Questions Put to a Minibinder on a Bacterial Nucleoid-Associated Protein

The surface covered here is a mostly greasy patch on two helical stretches of the target and the loop near its chain end, with glutamines and glutamates among the greasy side chains. The target is the nucleoid-associated protein LBMAG21_06940, from Bacteria; the sequence shown may be one domain of it. Structures and outcomes alike are computed, not measured, so whether any of these designs really binds is unknown.

Target sequence: MARFGGMPGGGGGMDMMRLMKQAQKMQEDAAKLQQDMQAARFEGKSGGGMVTVTVNGHGHLVSVNIEPSLCSPDDVELLEDLIVTAAKEASSVAQSEQEKGMEKITGTLEGLNLPPGLF

Starting minibinder, 68 residues: SPPPPSERGFSPKQARALAAILRAVYTQFMSPETVDELLERLQISRFKTVKEAVRAFERLLREYRAAQ

Backbone model:
């Protein structure tokens, strides 16, 4: 409410109230999405699945799984490349899912008309 | 000061209201400074509808993240 700085006006009071309620709902939904993304897990795979990187919905690294056959000194550069590749995929998926969630929240604004006397 | 010239875009007050909403929502996910920079680059007042402004903000955000 206070974040908008507006006060109800005469003929515009109900429109302002609806805008404030909409904004509050969006803040609540965004906070819930933020929590859901913290708990969410997204994978990226490389090397035919021999490396799997898991991130949360904010792109933070959670785990790496490596097939033991890649754990040879002769394969270090290959392993490094596969980890980078899997991490990039995981991060891309996480970002796409977060963007979809945000667009659902902000999509509720599409039909909104801002009051002419706002503020 | 002069009145708004036409129905082409948001008034300064309308632009500030939409910016406040976007700020409140997006600061859940990034710093307020980053949101403010994107809002300044966007210039909400040049858009005719909330839909256009929001979609433009989201495009700008995607570009910002890709450049990180």
């Amino acid at each position: 409410m206070a974040r908008f700085g507006g006060m109800p006006g005469g003929g515009g009071g109900m429109d302002m109230m609806r805008l404030m309620k909409q904004a509050q709902k969006m803040q609540e939904d965004a906070a819930k999405l933020q929590q859901d993304m913290q708990a969410a897990r997204f994978e990226g795979k490389s090397g035919g699945g021999m490396v799997t990187v898991t991130v949360n919905g904010h792109g933070h690294l959670v785990s790496v799984n490596i097939e033991p056959s890649l754990c040879s000194p002769d394969d270090v550069e290959l392993l490094e490349d596969l980890i980078v590749t899997a991490a990039k995929e995981a991060s891309s998926v996480a970002q796409s899912e977060q963007e979809k969630g945000m667009e659902k929240i902000t999509g509720t604004l599409e039909g909104l008309n801002l009051p002419p006397g706002l503020f | 000061s002069p009145p708004p010239p036409s129905e082409r875009g948001f008034s300064p007050k309308q632009a500030r209201a939409l910016a406040a909403i976007l700020r409140a929502v997006y600061t859940q996910f990034m710093s307020p400074e980053t949101v403010d920079e994107l809002l300044e680059r966007l210039q909400i007042s040049r858009f005719k509808t909330v839909k256009e402004a929001v979609r433009a903000f989201e495009r700008l955000l995607r570009e910002y993240r890709a450049a990180q």

In the starting model, the binder's first and third helices do most of the work. On helix 1, binder Ile21 nestles among target Leu19, Ala23, Met26 and Leu109, while binder Phe29 reaches target Ala30, Leu33, Gln34, His58, Gln98 and Met102. On helix 3, binder Arg55 and Arg62 form salt bridges with target Glu110 and Glu103, but binder Glu58 brings a like charge close to Glu103. Binder Phe10, in the loop before helix 1, covers target Leu114.

The starting design is the first reference. A variant replaces it only if it is predicted to be better; otherwise the reference stands.

1. What happens with methionine in place of Gln28, histidine in place of Phe29 and lysine in place of Arg65? In the reference, Gln28 lies on target Ala30 and Ala31, Phe29 fills the greasy site described above, and Arg65 packs against target Gln95 and hydrogen-bonds to Gln98.
Prediction: a large predicted loss. The model does not settle on a trustworthy placement, so no new contacts can be read. Trading a greasy ring for a more polar one at 29 may contribute, though three substitutions came together.

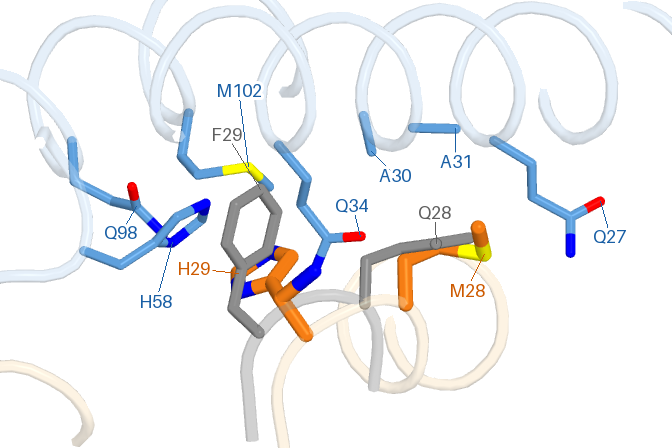
Close-up of histidine in place of Phe29 and methionine in place of Gln28, old side chains gray, new ones orange, and target residues including Ala30, Gln34 and Met102 blue. Each close-up shows one of several predicted models, with close polar atoms joined by dashes; the description keeps to bonds found in a majority of the models.

2. Can helix 1 take threonine in place of Val25 and serine in place of Gln28? Val25 rests on target Met26, and Gln28 on target Ala30 and Ala31.
Prediction: the variant scores level with the reference. Thr25 makes only light contact with target Met26, Ala30, Met102 and Ile105, Ser28 keeps Ala30 alone, and binder Ala24 loses its packing on target Gln27. Perhaps the original pair contributes too little for its trimming to show.

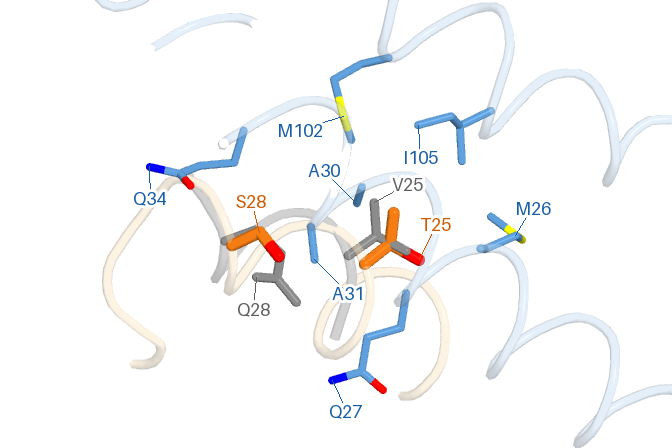
Close-up of serine in place of Gln28 and threonine in place of Val25, near target Met26, Ala30 and Met102.

3. How does the design respond to isoleucine in place of Ala20, asparagine in place of Lys51 and lysine in place of Arg65? Ala20 has no steady target contact, Lys51 lies along target Glu110, and Arg65 touches target Gln95 and Gln98.
Prediction: a poorer predicted binder, by a plain margin. Ile20 still finds no steady partner and Asn51 stays on Glu110, but Lys65 only grazes Gln95 and Gln98. That weakened contact may matter, since lysine keeps the charge but not the hydrogen bond; the trio does not prove it.

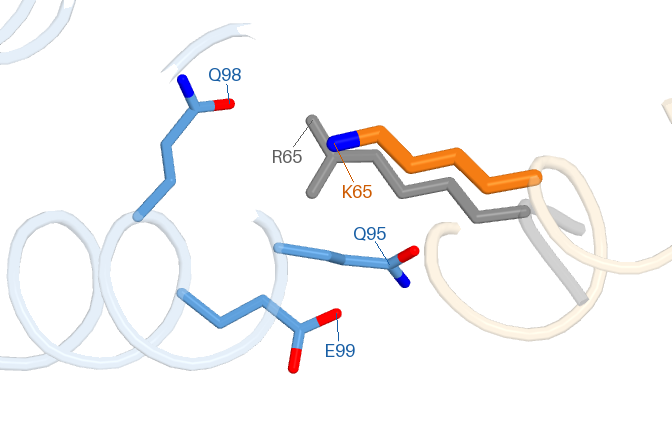
Close-up of lysine in place of Arg65, near target Gln95, Gln98 and Glu99.

4. Do slightly larger greasy side chains help on helix 3, with isoleucine in place of both Val50 and Val54? Val50 packs on target Leu109 and Leu114; Val54 only brushes target Thr106 and Leu109.
Prediction: no real change. Ile50 keeps the same partners, and Ile54 sits more firmly on Thr106 and Leu109. One extra carbon at each position probably adds little to a surface that valine already serves.

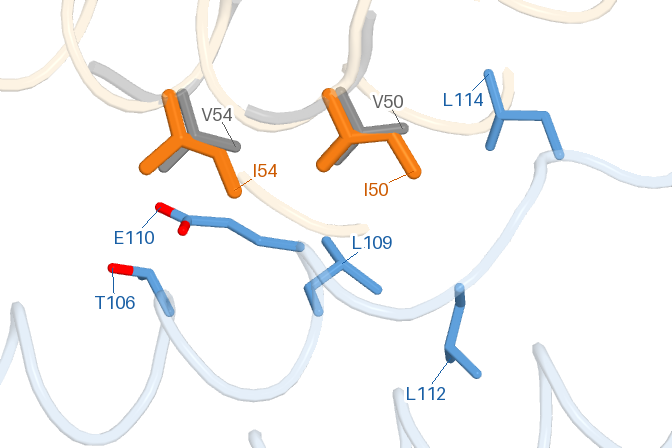
Close-up of isoleucine in place of Val50 and Val54, near target Thr106, Leu109 and Leu114.

5. What if phenylalanine stands in place of Ala17, valine in place of Tyr26 and leucine in place of Phe29? Ala17 packs on target Phe119, Tyr26 on target Met102 and Thr106, and Phe29 in its broad greasy site.
Prediction: the variant scores far below the reference. Phe17 gains target Leu19 and Leu114, but Val26 keeps only Met102, and Leu29 gives up Ala30 and His58. Binder Val54 and Arg55 gain packing nearby, while Ile21 loses Leu19. The likely cost is the loss of two aromatic side chains, which the new one at 17 does not repay.

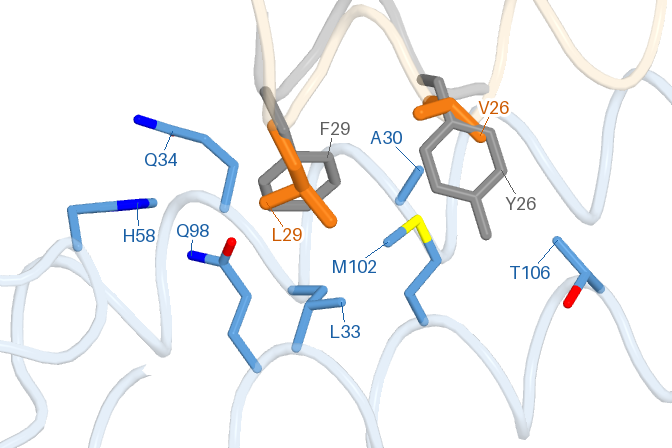
Close-up of leucine in place of Phe29 and valine in place of Tyr26, near target Leu33, Gln98, Met102 and Thr106.

6. Does helix 1 gain from leucine in place of Val25 and arginine in place of Gln28? Val25 touches target Met26, and Gln28 covers target Ala30 and Ala31.
Prediction: a plain predicted gain, and this variant becomes the reference. Leu25 reaches target Met26 and Gln27. Arg28 keeps both alanines, hydrogen-bonds to Gln27, and has a backbone hydrogen bond to Gln34. Binder Ala24 and Phe29 each lose one contact. The longer side chains probably cover more of the surface, but the pair cannot be separated.

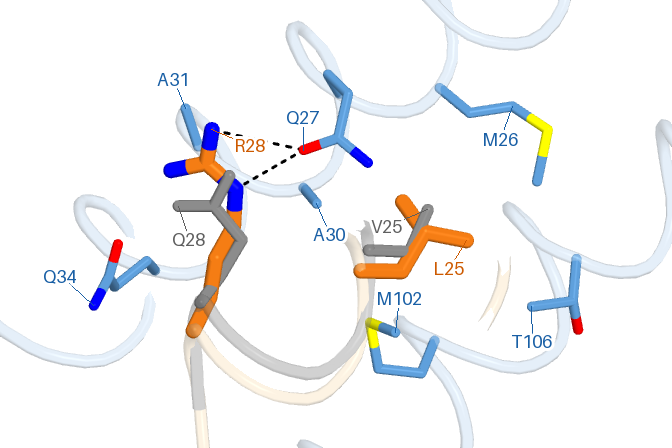
Close-up of arginine in place of Gln28 and leucine in place of Val25, near target Met26, Gln27, Ala30 and Gln34.

7. Where does the new reference go with phenylalanine in place of Leu25, histidine in place of Glu58 and histidine in place of Arg65? Leu25 packs on target Met26 and Gln27. Glu58 hydrogen-bonds to target Thr106 but crowds the like charge of Glu103. Arg65 packs on target Gln95 and pairs with Glu99.
Prediction: a better predicted binder again, by a plain margin, and it takes over as the reference. Phe25 spans target Met26, Ala30, Met102, Ile105 and Thr106. His58 keeps the Thr106 bond and packs on Glu103; His65 hydrogen-bonds to Gln95 and Glu99. A broad ring on greasy surface and relief from the charge clash both fit the gain, though neither is isolated.

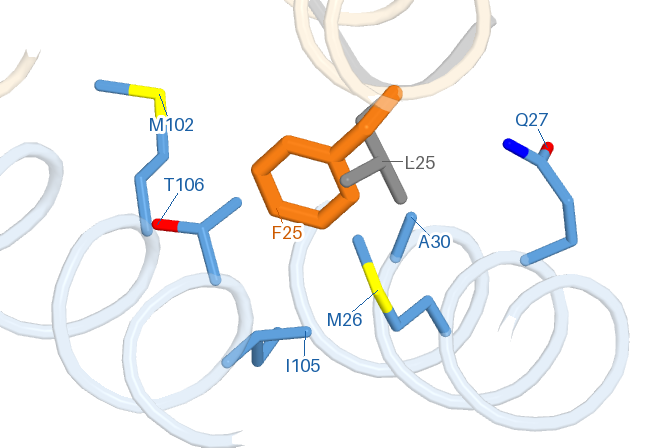
Close-up of phenylalanine in place of Leu25, near target Met26, Ala30, Met102 and Ile105.

8. Will helix 1 accept lysine in place of Leu18, serine in place of Ala24 and tyrosine in place of Phe29? Leu18 packs on target Leu114, Ala24 has a backbone hydrogen bond to target Gln27, and Phe29 sits among Ala30, Leu33, Gln34, Gln98 and Met102.
Prediction: far below the reference. The modelled placement is too uncertain to show what the new residues touch. A charged lysine suits greasy Leu114 poorly, which may be part of the cause.

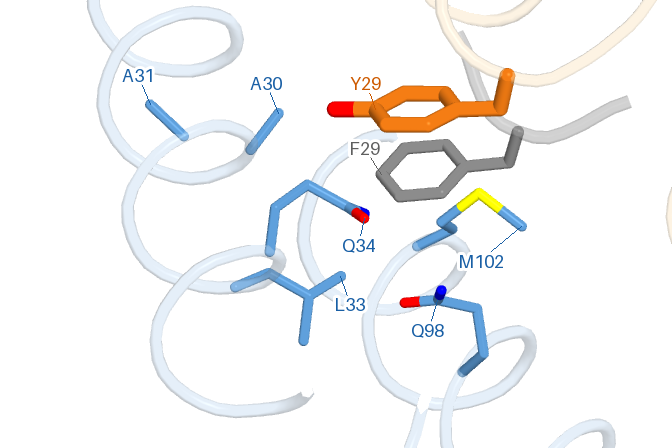
Close-up of tyrosine in place of Phe29, near target Ala30, Leu33, Gln98 and Met102.

9. And with threonine in place of Gln14, glutamate in place of Arg28 and tyrosine in place of Phe29? The Gln14 side chain hydrogen-bonds to the backbone of target Leu114 and Pro115, Arg28 bonds to target Gln27 and Gln34, and Phe29 fills its greasy site.
Prediction: a large predicted loss, with the binder placed differently on the target. There, Thr14 skims Leu109 and Leu112, Glu28 packs only on Gln34, and Tyr29 hydrogen-bonds to His58 and packs on it and Gln98. Tyrosine's polar hydroxyl may fit the old greasy site badly, but three substitutions share the result.

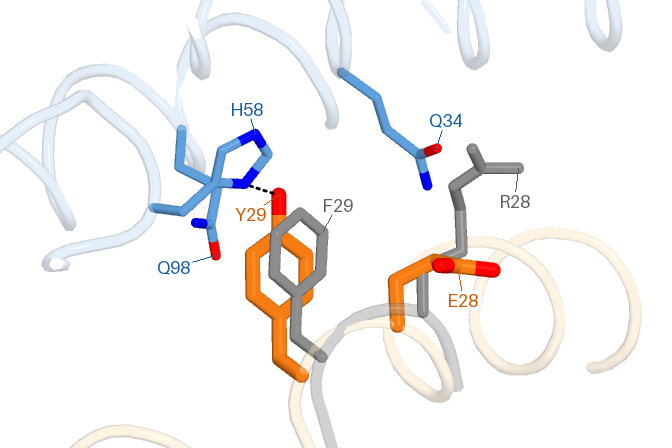
Close-up of tyrosine in place of Phe29 and glutamate in place of Arg28, the old binder laid onto the new pose, near target Gln34, His58 and Gln98.

10. What follows from aspartate in place of Arg55 and methionine in place of Leu61 on helix 3? Arg55 forms a salt bridge with target Glu110; Leu61 just reaches target Met102.
Prediction: a plain predicted loss. Met61 now packs on target Glu99 and Met102, but Asp55 sets a negative charge near Glu110. Replacing attraction with repulsion is the likelier cause, though the pair was tried together. Binder Val54 and His65 also lose packing.

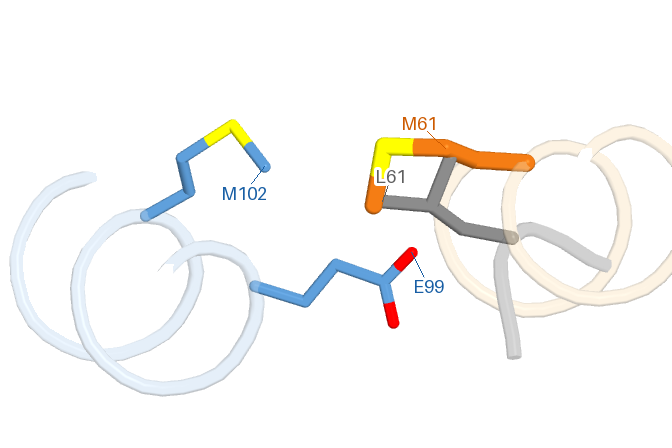
Close-up of methionine in place of Leu61, near target Glu99 and Met102.

11. Can smaller residues serve, with alanine in place of Tyr26, glutamine in place of Arg28 and leucine in place of Phe29? Tyr26 packs on target Met102 and Thr106 and hydrogen-bonds to Thr106; Arg28 and Phe29 hold the partners already described.
Prediction: a much poorer predicted binder. Ala26 has no steady target contact, and Leu29 keeps only Gln34. Gln28 still packs on Gln27, Ala30 and Ala31 and keeps the backbone bond to Gln34. Binder Arg55 also loses Glu110. The missing aromatic bulk at 26 and 29 probably weighs most.

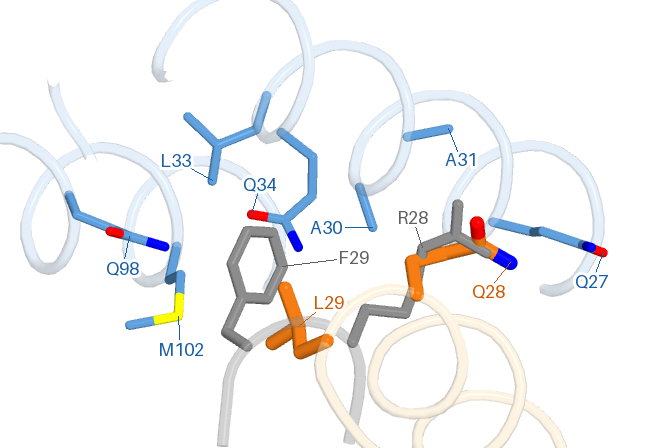
Close-up of glutamine in place of Arg28 and leucine in place of Phe29, near target Gln27, Ala30, Gln34 and Met102.

12. How much rests on the newer residues, if valine stands in place of Phe25, serine in place of Arg28 and arginine in place of His65? Phe25 spans five target residues, Arg28 bonds to Gln27 and Gln34, and His65 to Gln95 and Glu99.
Prediction: the variant falls far below the reference. Val25 keeps target Met26 and Thr106, Ser28 barely meets Ala30 and Gln34, and Arg65 packs on Gln95 alone. Less greasy cover and fewer polar bonds would explain this jointly.

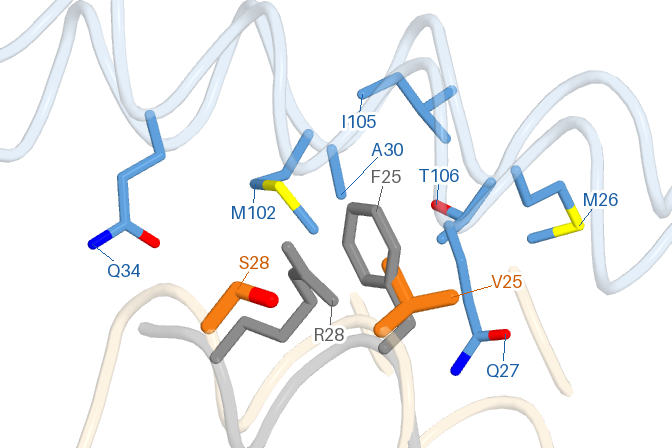
Close-up of valine in place of Phe25 and serine in place of Arg28, near target Met26, Ala30, Gln34 and Met102.

13. What changes with glycine in place of Ala24, valine in place of Phe25 and histidine in place of Arg28? Ala24 offers its backbone bond to target Gln27, Phe25 its broad greasy contact, and Arg28 its bonds to Gln27 and Gln34.
Prediction: a predicted loss, plain rather than large. Gly24 keeps the backbone bond, and His28 keeps the hydrogen bonds to Gln27 and Gln34. Val25 holds only Met26 and Thr106, and binder His65 loses its bond to Glu99. The smaller side chain at 25 is a likely contributor.

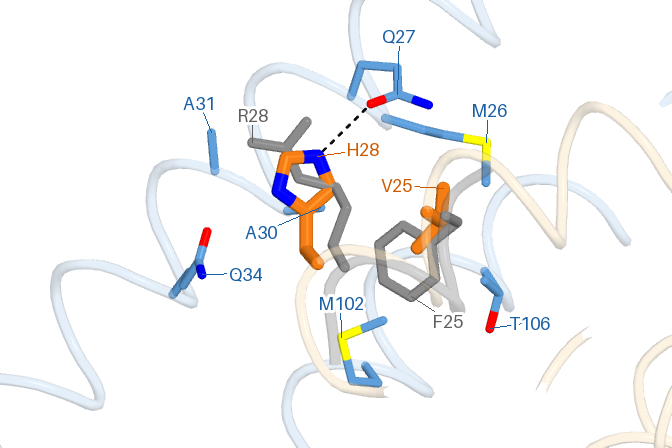
Close-up of valine in place of Phe25 and histidine in place of Arg28, near target Met26, Gln27, Gln34 and Met102.

14. Does the interface tolerate serine in place of Ile21 and glutamate in place of Lys51? Ile21 packs on target Leu19, Ala23, Met26 and Leu109; Lys51 lies along target Glu110.
Prediction: a large predicted loss. No reliable placement emerges, so the new contacts stay unknown. A small polar serine is a poor match for that greasy cluster, although the new negative charge at 51 may also hurt.

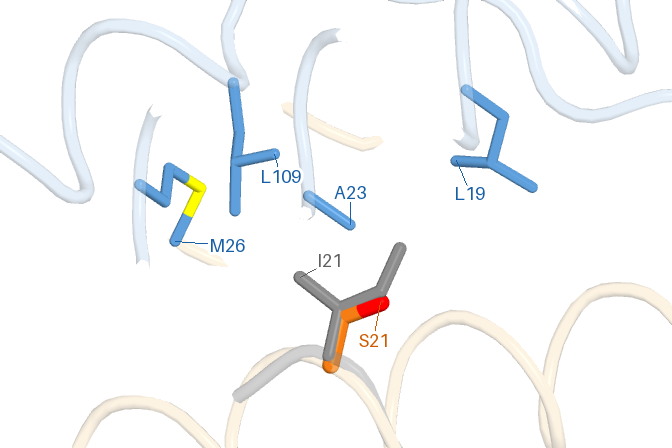
Close-up of serine in place of Ile21, the variant laid onto the earlier design's pose, near target Leu19, Ala23, Met26 and Leu109.

15. Could more positive charge help, with valine in place of Phe25 and arginine in place of both His58 and His65? His58 packs on target Glu103 and bonds to Thr106; Phe25 and His65 are as before.
Prediction: far below the reference. Arg58 gains a salt bridge with target Glu110 and stays on Glu103, but Val25 keeps only Met26, and Arg65 only Gln95. The added charge evidently does not offset the rest in the model; lost greasy contact at 25 is a plausible reason.

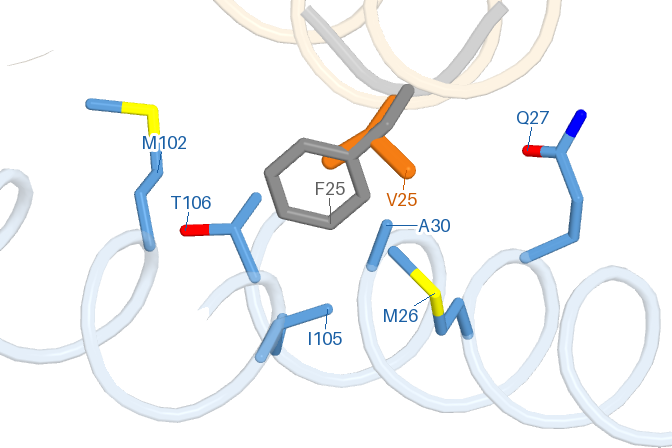
Close-up of valine in place of Phe25, near target Met26, Ala30, Met102 and Ile105.

16. Is a larger branched side chain enough, with isoleucine in place of Phe25 and valine in place of His58? The first substitution removes the ring over target Met102 and Ile105, the second the hydrogen bond to Thr106.
Prediction: again a large predicted loss. Ile25 packs on target Met26, Gln27 and Ala30, and Val58 on Glu103. Isoleucine may simply cover less than the flat ring, but the lost polar bond at 58 cannot be ruled out.

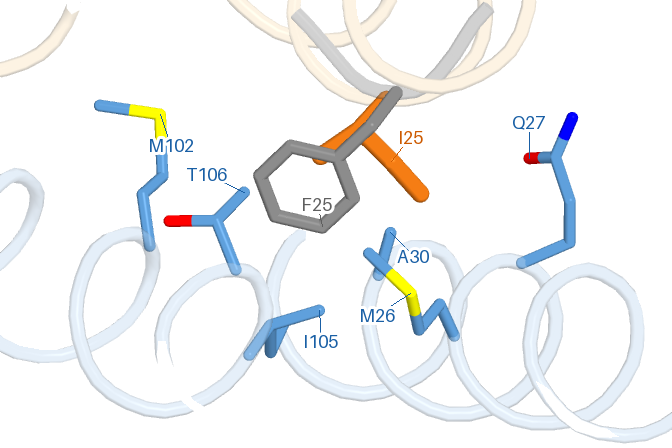
Close-up of isoleucine in place of Phe25, near target Met26, Gln27, Ala30 and Met102.

17. What do alanine in place of Pro2, serine in place of Gln14 and lysine in place of Arg28 do? Pro2 has no steady target contact, Gln14 bonds to the backbone of target Leu114 and Pro115, and Arg28 bonds to Gln27 and Gln34.
Prediction: the variant matches the reference. Ser14 still packs on Leu114 without the hydrogen bonds. Lys28 keeps Gln27, Ala30 and the backbone bond to Gln34. Lysine is also long and positively charged, which may be why it serves.

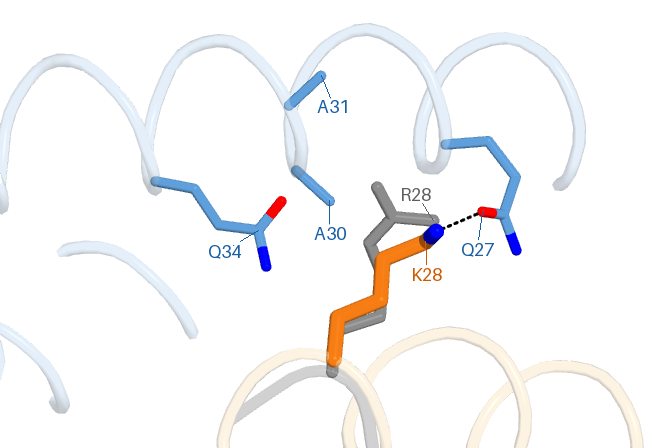
Close-up of lysine in place of Arg28, near target Gln27, Ala30, Ala31 and Gln34.

18. Does the loop end matter, with isoleucine in place of Phe10 and asparagine in place of Lys13? Phe10 packs on target Leu114, and Lys13 on target Leu118.
Prediction: no clear difference, even though neither new residue has a steady target contact and binder Gln14 loses its bond to the Pro115 backbone. These outer contacts probably contribute little.

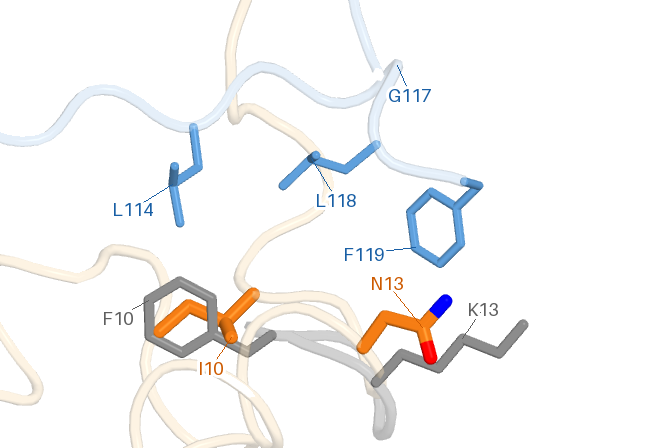
Close-up of asparagine in place of Lys13 and isoleucine in place of Phe10, near target Leu114 and Leu118.

19. How do glycine in place of Ala17 and asparagine in place of His65 fare? Ala17 has no steady target contact in this reference; His65 packs on and bonds to target Gln95 and Glu99.
Prediction: about equal to the reference. Gly17 lightly touches Leu118 and Phe119. Asn65 still packs on both partners and bonds to Glu99, so an uncharged polar side chain seems to suffice there. Binder Ile21 loses Met26, without a visible penalty.

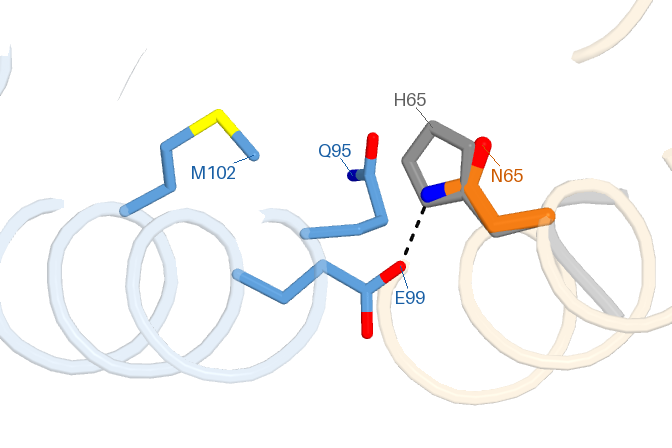
Close-up of asparagine in place of His65, near target Gln95, Glu99 and Met102.

The best predicted design is the variant from question 7, with Phe25, Arg28, His58 and His65. It is predicted to be far better than the starting design.

Final design: SPPPPSERGFSPKQARALAAILRAFYTRFMSPETVDELLERLQISRFKTVKEAVRAFHRLLREYHAAQ

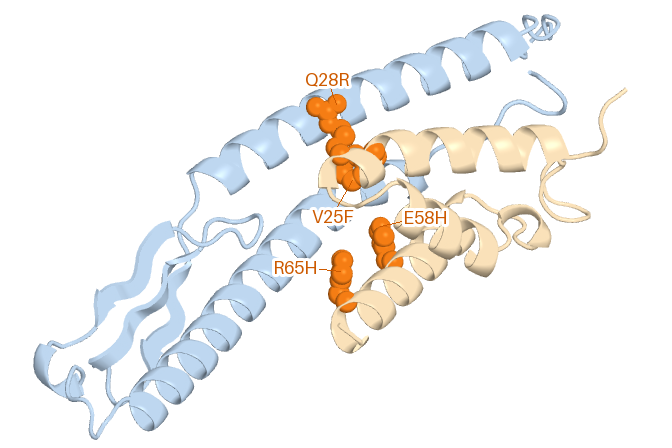
The whole final complex, target pale blue and binder pale orange, with the side chains that differ from the start as orange spheres.

What does this target want from a binder? The predictions favor a greasy, largely aromatic face on helix 1. Position 29 calls for phenylalanine: histidine, leucine and tyrosine all appear in heavily losing variants, though always in company. Position 26 seems to want tyrosine, and 21 a greasy side chain such as isoleucine. At 25, phenylalanine is the best supported choice; returning to valine or isoleucine accompanies a loss each time. Position 28 favors a long, positive side chain, arginine or lysine, beside target Gln27 and Gln34, while glutamate is best avoided.

On helix 3, the target's glutamates set the terms. Arginine suits position 55 beside Glu110, and negative charge at 51, 55 or 58 looks unwise. Histidine serves at 58, and histidine or asparagine at 65. Valine or isoleucine works at 50 and 54. The outer positions 10 and 13 appear forgiving. Most of these substitutions were tried together, so each lesson is a lead to test singly, not a settled rule.